# Designing a minibinder against a Shewanella FixG domain protein

The target was the FixG C-terminal immunoglobulin-like domain-containing protein from Shewanella.

Target sequence: MIIVSGIAYHFLSPQIFVRNHSDRSFYQVIFNLPTSQIIFEPIKANSRQTIYFPPQEKTGLVTYQLIAINGDQVAQGHIKYQFDDSSSQLGTKLSFIIDKRYRP

Starting binder: GKEILDLIVDKNGQRVILRNVIPASEADEFVREAEEIAKKVPGVSLEIKREPADDDAPPSSALDFLRLLIYYLRSDNQ

A model of the two together, with the target as the first chain:
């Protein structure tokens, strides 16, 4: 049995791009999509990760919470992008970048 | 009703938790399919936690949640 129906659509799907430019690791980052929650744990120093997710049917923001190793929430916010059905979903990259200033 | 499902995925030492709420009637089949998919991916372990959900939010489809899992299992992690 071959399950390939979503593969081509997968590469056109929106993605979250996570890059940690700092020398600091974090316990986790939590992304809240309209229907799902995606949690990366841990966020290693000087790393990058990505996830593709299904196109969203309703408008909305992706929110996030960044949690330090000690359990403290050190950042929260949203990615300023609203989904609609025109042309905005195909190939979209939502970037979450931790720069060097988030040092211990 | 509905169930909250946590898919705790350990992929080559990287841990990601995918959480969604799906109809309870679809949960048993979803768990079976998710476990089958994870068995086919080298270097992956999957643990599924289930609990009832009683808020008013509408559930997501189990198929969309399964697609999210597949997207993650095929993503490049570094």
């Amino acid at each position: 049995m071959i399950i390939v129906s979503g593969i081509a659509y997968h590469f056109l799907s929106p993605q979250i791009f996570v890059r940690n430019h700092s020398d600091r690791s974090f316990y986790q980052v939590i992304f809240n999509l309209p229907t799902s929650q995606i949690i990366f744990e841990p966020i290693k120093a000087n790393s990058r990760q990505t996830i593709y997710f299904p196109p969203q049917e309703k408008t909305g923001l992706v929110t996030y919470q960044l949690i330090a190793i000690n359990g403290d929430q050190v950042a929260q916010g949203h990615i300023k992008y609203q989904f609609d059905d025109s042309s905005s979903q195909l190939g979209t990259k939502l970037s979450f970048i931790i720069d060097k200033r988030y040092r211990p | 009703g509905k169930e909250i499902l946590d898919l705790i995925v350990d992929k080559n030492g990287q841990r990601v938790i995918l959480r969604n709420v799906i109809p309870a009637s679809e949960a048993d089949e979803f768990v079976r399919e998710a476990e089958e998919i994870a068995k086919k991916v080298p270097g992956v372990s999957l643990e599924i936690k289930r609990e009832p959900a009683d808020d008013d939010a509408p559930p997501s489809s189990a198929l969309d949640f399964l697609r999210l899992l597949i997207y993650y299992l095929r993503s490049d992690n570094q």

The structures we will discuss and the effects on binding were all computed, and none was tested by experiment.

## The binder's second strand and second helix

Introduced into the starting binder, Arg15Gln, Leu18Tyr and Tyr71Phe were a predicted setback for binding. The mutant could not be placed reliably on the target, so we have only the old contacts to consider. On the strand, Arg15 had formed a salt bridge with target Glu41, and Leu18 had touched target Ile38. On the helix, Tyr71 had rested against target His10, Ser13 and Tyr52 through Pro54. Losing the charge at 15 may have mattered, but we kept none of these mutations.

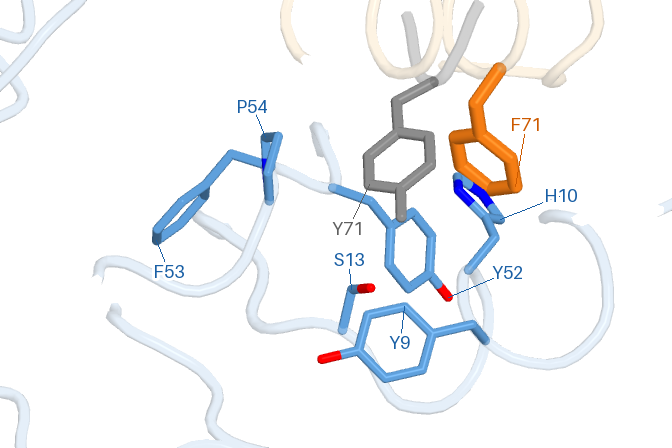
Tyr71Phe laid onto the earlier pose near target His10, Ser13 and Tyr52, with the old side chain gray, the new one orange and target residues blue. The close-ups each come from a single predicted structure, whose polar contacts are dashed; the description keeps to bonds found in a majority of the models.

Computationally, the binder carrying Leu18Tyr, Tyr71Asn and Tyr72Phe bound favorably compared with the starting design. Tyr18 kept the contact with target Ile38. The small amide of Asn71 made hydrogen bonds to target His10 and Ser13, while Phe72 let go of target Ile51. Elsewhere, binder Arg67 reached target Tyr9, although binder Arg19 and Ser75 lost hydrogen bonds. The new polar contacts perhaps outweighed the losses, and all three mutations went forward.

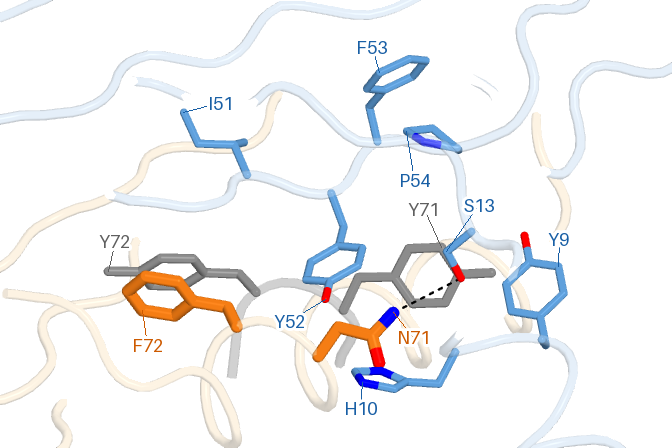
Tyr71Asn and Tyr72Phe near target His10, Ser13, Ile51 and Tyr52.

Next came Leu68Gln with Asn71Tyr, and this mutant was predicted to bind more strongly than the best design so far. Leu68 had lain against target Tyr52, Phe53 and Pro54. Glutamine offered something leucine cannot, a hydrogen bond to the backbone of target Tyr52. The restored Tyr71 bonded to target Ser13 and touched Tyr52, and binder Asp64 settled against target Pro54. Satisfying a backbone polar group is a plausible source of the gain, though the mutations came as a pair. We carried both forward.

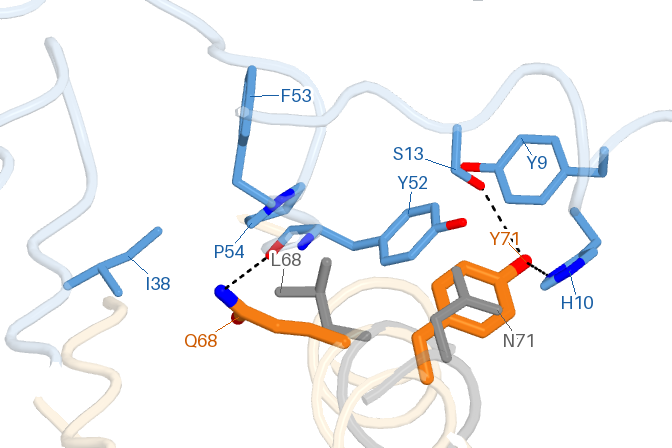
Asn71Tyr and Leu68Gln near target Ser13, Tyr52 and Phe53.

## The strand along target Gln37 to Glu41

Together, Arg15Tyr, Val16Tyr and Val21Ser were a large setback for predicted binding. Tyr15 preserved the backbone pairing with target Glu41 but could not supply the salt bridge. Tyr16 kept valine's contact with target Phe40 and also reached Ile51, while Ser21 lost a marginal contact with target Thr35. The binder shifted, and its Asp64 left target Pro54 and Pro55. The added bulk may have disturbed the fit, and we set the mutant aside.

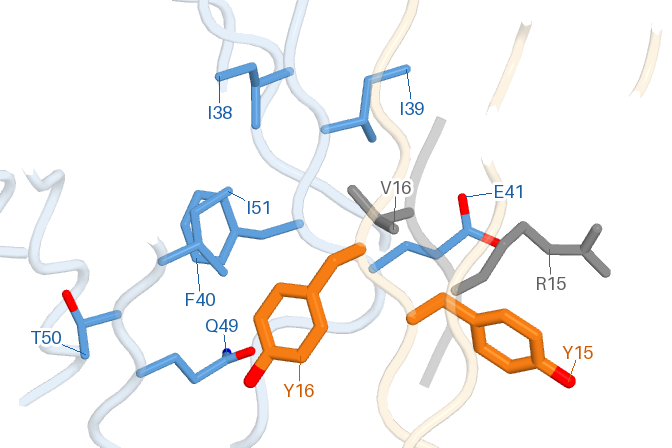
Arg15Tyr and Val16Tyr near target Phe40, Glu41 and Ile51.

In the calculations, the binder with Arg15Glu and Pro58Glu compared very unfavorably with the best design so far. No dependable pose emerged. Arg15 had paired with target Glu41, and the loop residue Pro58 had touched target Thr35, Glu57 and Lys58. Each mutation would put a negative charge near a target glutamate, so repulsion is a reasonable guess.

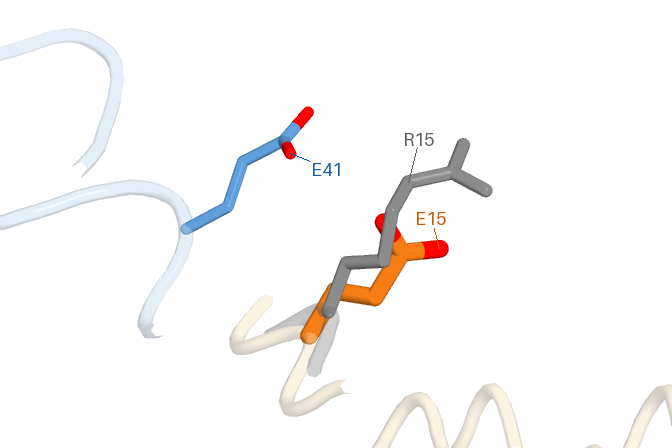
Arg15Glu beside target Glu41.

The mutant with Tyr18Ile, Ser75Thr and Asn77Gln was expected to bind far less strongly than the best design so far. Position 18 traded target Ile38 for Ile51, and the pose moved. Near the binder's tail, position 75 had no lasting contact before or after, and Gln77 lost a faint one with target Gln49. Binder Gln14 also lost its hold on target Phe40 and the Glu41 backbone. Isoleucine branches close to the backbone and may have fitted awkwardly.

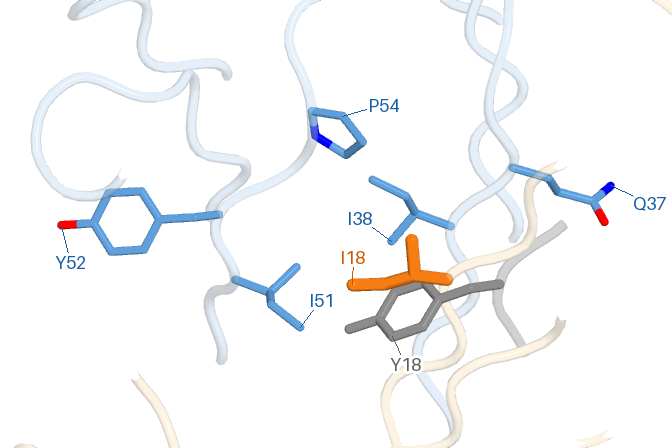
Tyr18Ile near target Ile38 and Ile51.

Introducing Tyr18Val, Arg19Thr and Asp64Phe was a major predicted setback. Previously, Tyr18 had touched target Ile38, Arg19 had lain against target Gln37 and paired with its backbone, and Asp64 on the helix had met target Pro54 and Pro55. The mutant's position was too uncertain to tell us what became of those contacts.

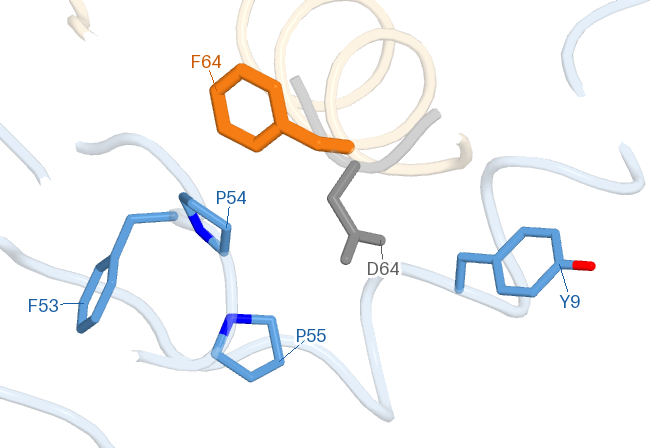
Asp64Phe near target Pro54 and Pro55.

Computationally, the binder carrying Tyr18Val and Arg19Leu also bound much less favorably than the best design so far. Again there was no trustworthy pose, this time with Asp64 intact, so changes to the strand alone were enough. Valine may have been too short to replace tyrosine against target Ile38, and leucine may have suited the polar target Gln37 poorly.

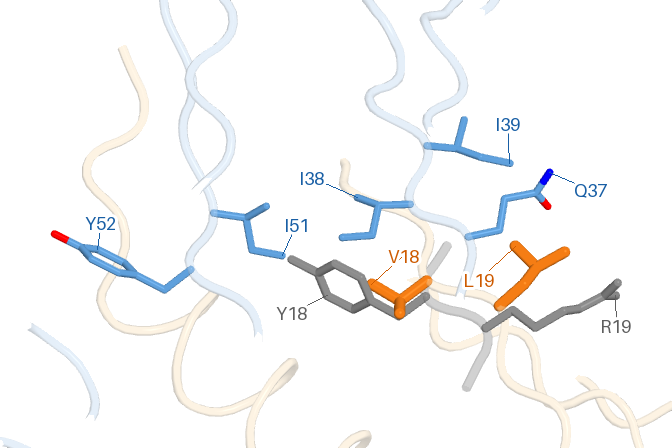
Arg19Leu and Tyr18Val near target Gln37 and Ile38.

## The helix against target Tyr52 to Pro55

With Asp64Asn, Arg67Leu and Gln68Leu, the mutant was predicted to bind far more weakly than the best design so far. Asn64 left target Pro54 and Pro55, and position 67 had no stable contact in either design. Leu68 touched target Pro54 but gave up the hydrogen bond to the Tyr52 backbone. The binder moved and its Tyr18 took over that bond, apparently without making up for the losses.

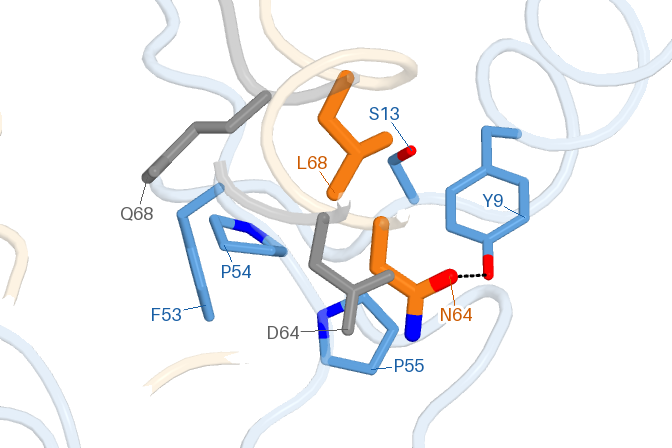
Gln68Leu and Asp64Asn near target Phe53, Pro54 and Pro55, with the old binder laid onto the new pose.

The pair Phe30Val and Gln68Leu was likewise a large setback for modelled binding. Leu68 lay against target Tyr52, Phe53 and Pro54, again without the backbone hydrogen bond, and binder Asp64 lost target Pro55. That strengthened the case for glutamine. But position 30, in the binder's first helix, made no steady contact with the target, and shrinking it could have weakened the binder's own fold.

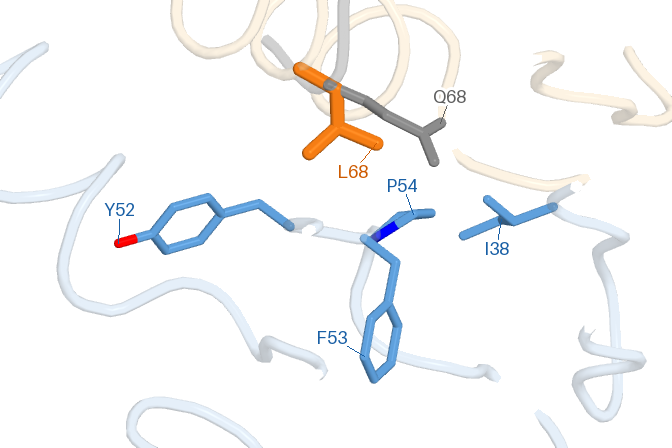
Gln68Leu near target Tyr52, Phe53 and Pro54.

## The strand, loops and tail

The binder carrying Ile17Tyr and Pro58Arg fared much worse in the predictions than the best design so far. Tyr17 kept the backbone pairing and side-chain contact with target Ile39, and extended to Glu41. Arg58 bonded to the backbone of target Glu57 but lost proline's contacts with target Thr35 and Lys58, while binder Tyr71 no longer rested on target Ser13. These changes hardly explain so large a drop, though removing proline may have loosened the loop.

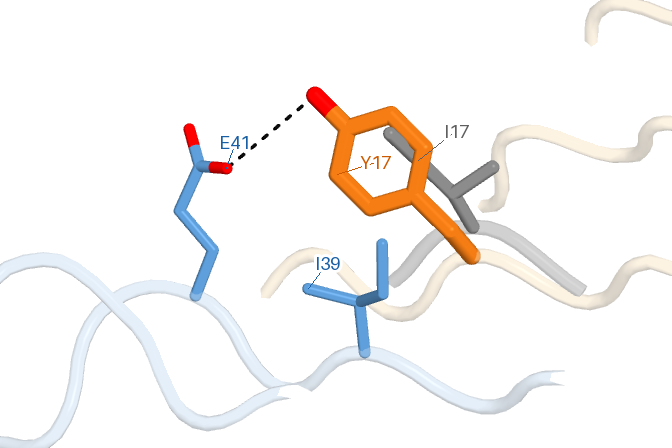
Ile17Tyr near target Ile39 and Glu41.

The mutant with Tyr18Met and Asn77Ser was predicted to bind more strongly than the best design so far. Met18 touched target Ile51 in place of Ile38, and Ser77 settled against target Gln49, which asparagine had only grazed. Contacts from binder Gln14 to target Phe40 and binder Tyr71 to target Ser13 were lost. Recall that Ile18 had also reached target Ile51, so that contact alone was no guarantee. Methionine's flexible, unbranched chain may have fitted more easily, or serine may have helped. We kept both.

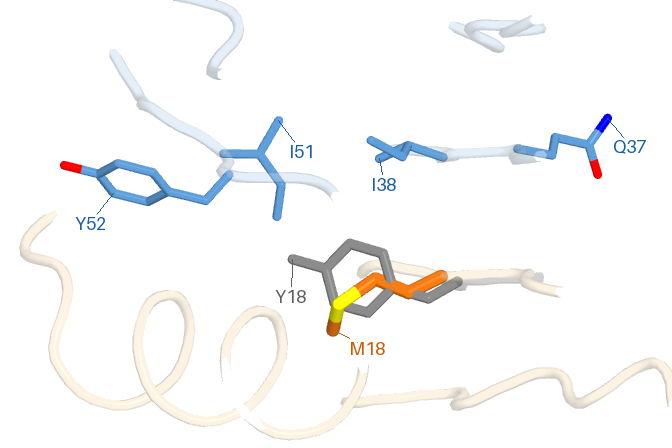
Tyr18Met near target Ile38 and Ile51.

Introduced into this new binder, Tyr71Ser and Gln78Leu were roughly neutral for predicted binding. Tyr71 had by now been hydrogen bonding to target His10, and serine lost that residue while still touching target Tyr52. At the tail, Leu78 gave up a hydrogen bond to target Arg48 but preserved the backbone pairing with it. Neither original side chain therefore seemed essential. With no gain, we stayed with the previous design.

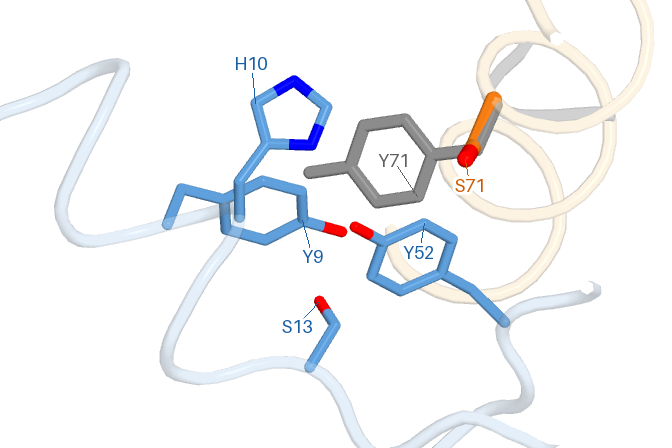
Tyr71Ser near target His10 and Tyr52.

Computationally, the binder with Met18Glu and Tyr71Trp bound very unfavorably compared with the best design so far. Its placement was unresolved. Glutamate would put a charge where methionine had met the nonpolar target Ile51, and tryptophan might crowd the space tyrosine had filled beside target His10 and Tyr52. Either could have been responsible.

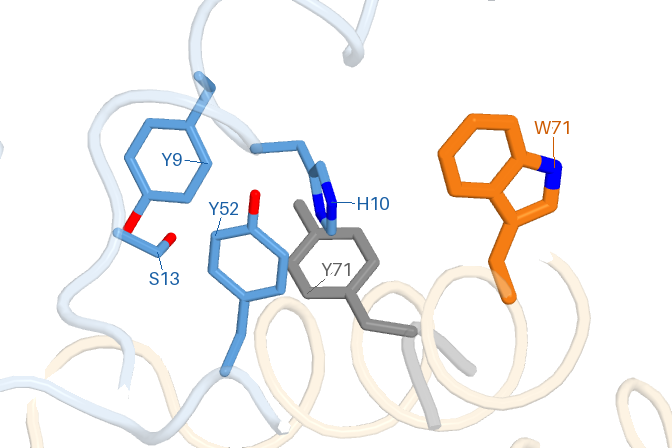
Tyr71Trp near target His10 and Tyr52.

## Where the helix and strand meet the target

The mutant carrying Ser60Leu and Gln68His was expected to bind far less strongly than the best design so far. Loop position 60 touched target Pro54 both before and after. His68 kept the contacts with target Tyr52 and Phe53 and added Pro54, but the backbone hydrogen bond disappeared, and binder Asp64 lost target Pro54. Histidine can form hydrogen bonds, yet its rigid ring may have lacked the right geometry.

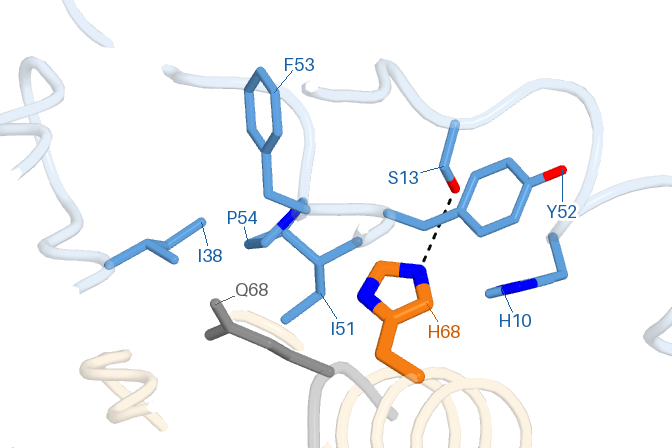
Gln68His near target Tyr52, Phe53 and Pro54.

Ile17Phe together with Arg19Glu was a severe setback for predicted binding. Both positions kept their backbone pairing and side-chain contacts, Phe17 with target Ile39 and Glu19 with target Gln37, and Phe17 also reached Gln37. The contacts do not account for the result. Reversing the charge may have hurt, as may the ring, since Tyr17 had also appeared in a poor mutant.

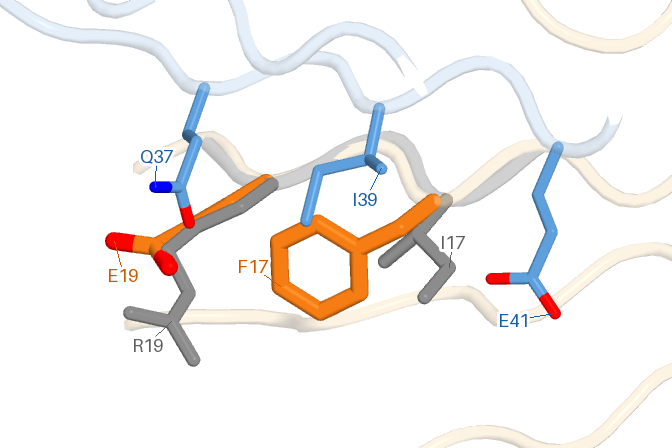
Ile17Phe and Arg19Glu near target Gln37 and Ile39.

In the models, the binder with Arg15Gln, Phe65Tyr and Gln68Phe compared very poorly with the best design so far. Gln15 retained only the backbone pairing with target Glu41, and helix position 65 still just brushed target Pro54. Phe68 spread across target Ser13 and Tyr52 through Pro55 but made no hydrogen bond, while binder Asn20, Ser60 and Asp64 all lost target Pro54. The ring's broader contact apparently could not repay the lost salt bridge, hydrogen bond and neighboring contacts.

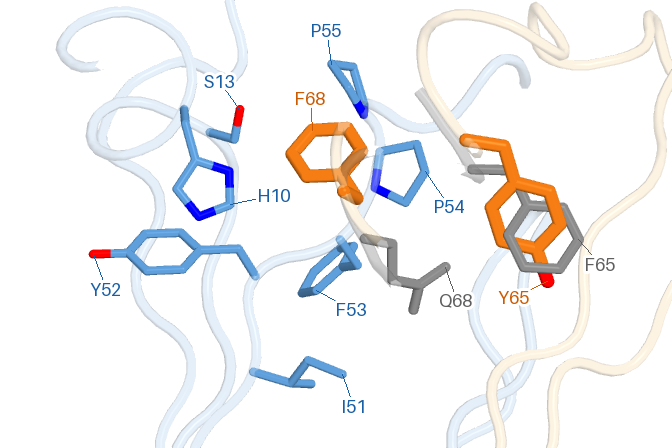
Gln68Phe and Phe65Tyr near target Tyr52, Phe53, Pro54 and Pro55.

The mutant with Gly13Glu and Phe65Ile was predicted to bind much more weakly than the best design so far. Gly13, in the loop before the strand, had skimmed target Glu41 and Pro42, whereas Glu13 formed a salt bridge with target Lys44. Position 65 remained at the fringe of target Pro54. Binder Asn20 lost that proline, although binder Pro58 gained target Thr35 and binder Tyr71 bonded to the target His10 backbone. The cost may have lain within the binder, since glycine permits tight turns and Phe65 may have supported the core.

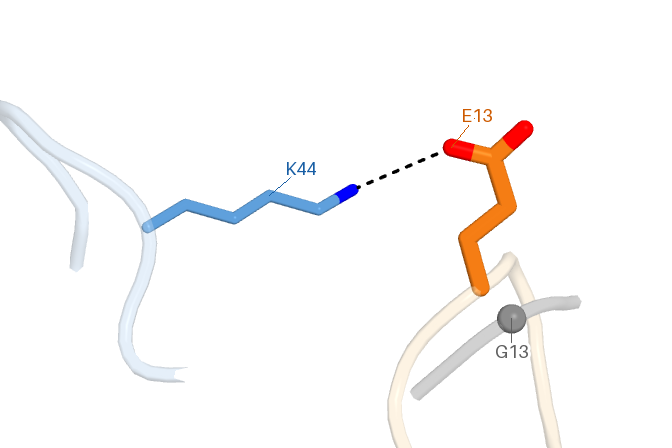
Gly13Glu beside target Lys44.

## What this target favors

The best design overall carried Leu18Met, Leu68Gln, Tyr72Phe and Asn77Ser relative to the start, with Tyr71 restored. It was predicted to bind far better than the starting binder, with a confidently modelled interface.

Its sequence: GKEILDLIVDKNGQRVIMRNVIPASEADEFVREAEEIAKKVPGVSLEIKREPADDDAPPSSALDFLRQLIYFLRSDSQ

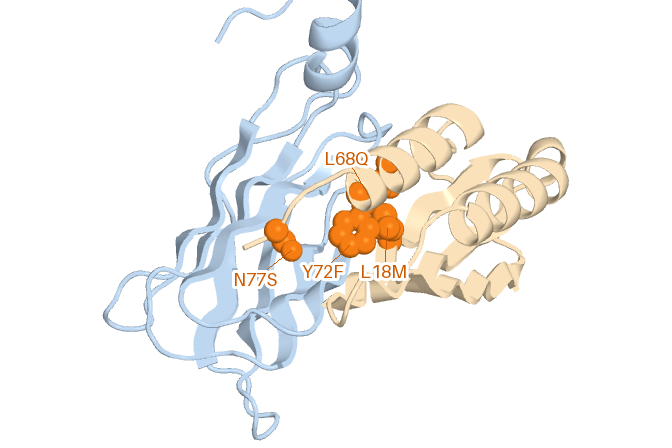
The whole final complex, with the target pale blue, the binder pale orange and side chains that differ from the start as orange spheres.

So what should we take away? No mutation was tested alone, which makes each lesson an inference. The predictions favor a binder strand that pairs through positions 15, 17 and 19 with the backbone of target Glu41, Ile39 and Gln37. They favor arginine at 15 for the salt bridge, modest nonpolar side chains at 16 and 17 against target Phe40 and Ile39, flexible methionine at 18 against target Ile51, and a retained arginine at 19. Binder Gln14 and Asn20 secured the strand's ends with hydrogen bonds.

On the helix, the predictions favor glutamine at 68, bonding to the target Tyr52 backbone, and aspartate at 64 beside target Pro54 and Pro55. Position 71, facing target His10 and Tyr52, seemed more forgiving, accepting tyrosine, asparagine or serine. At the tail, a small Ser77 suited target Gln49, and the backbone at 78 seemed to matter more than its side chain.

The predictions argue against removing the positive charge at 15, putting rings at 16 or 17, placing valine, isoleucine or a negative charge at 18, and trading Gln68 for a side chain that merely covers more surface. They also suggest leaving the binder's Gly13, Phe30, Pro58 and Phe65 in place, since these may hold its shape.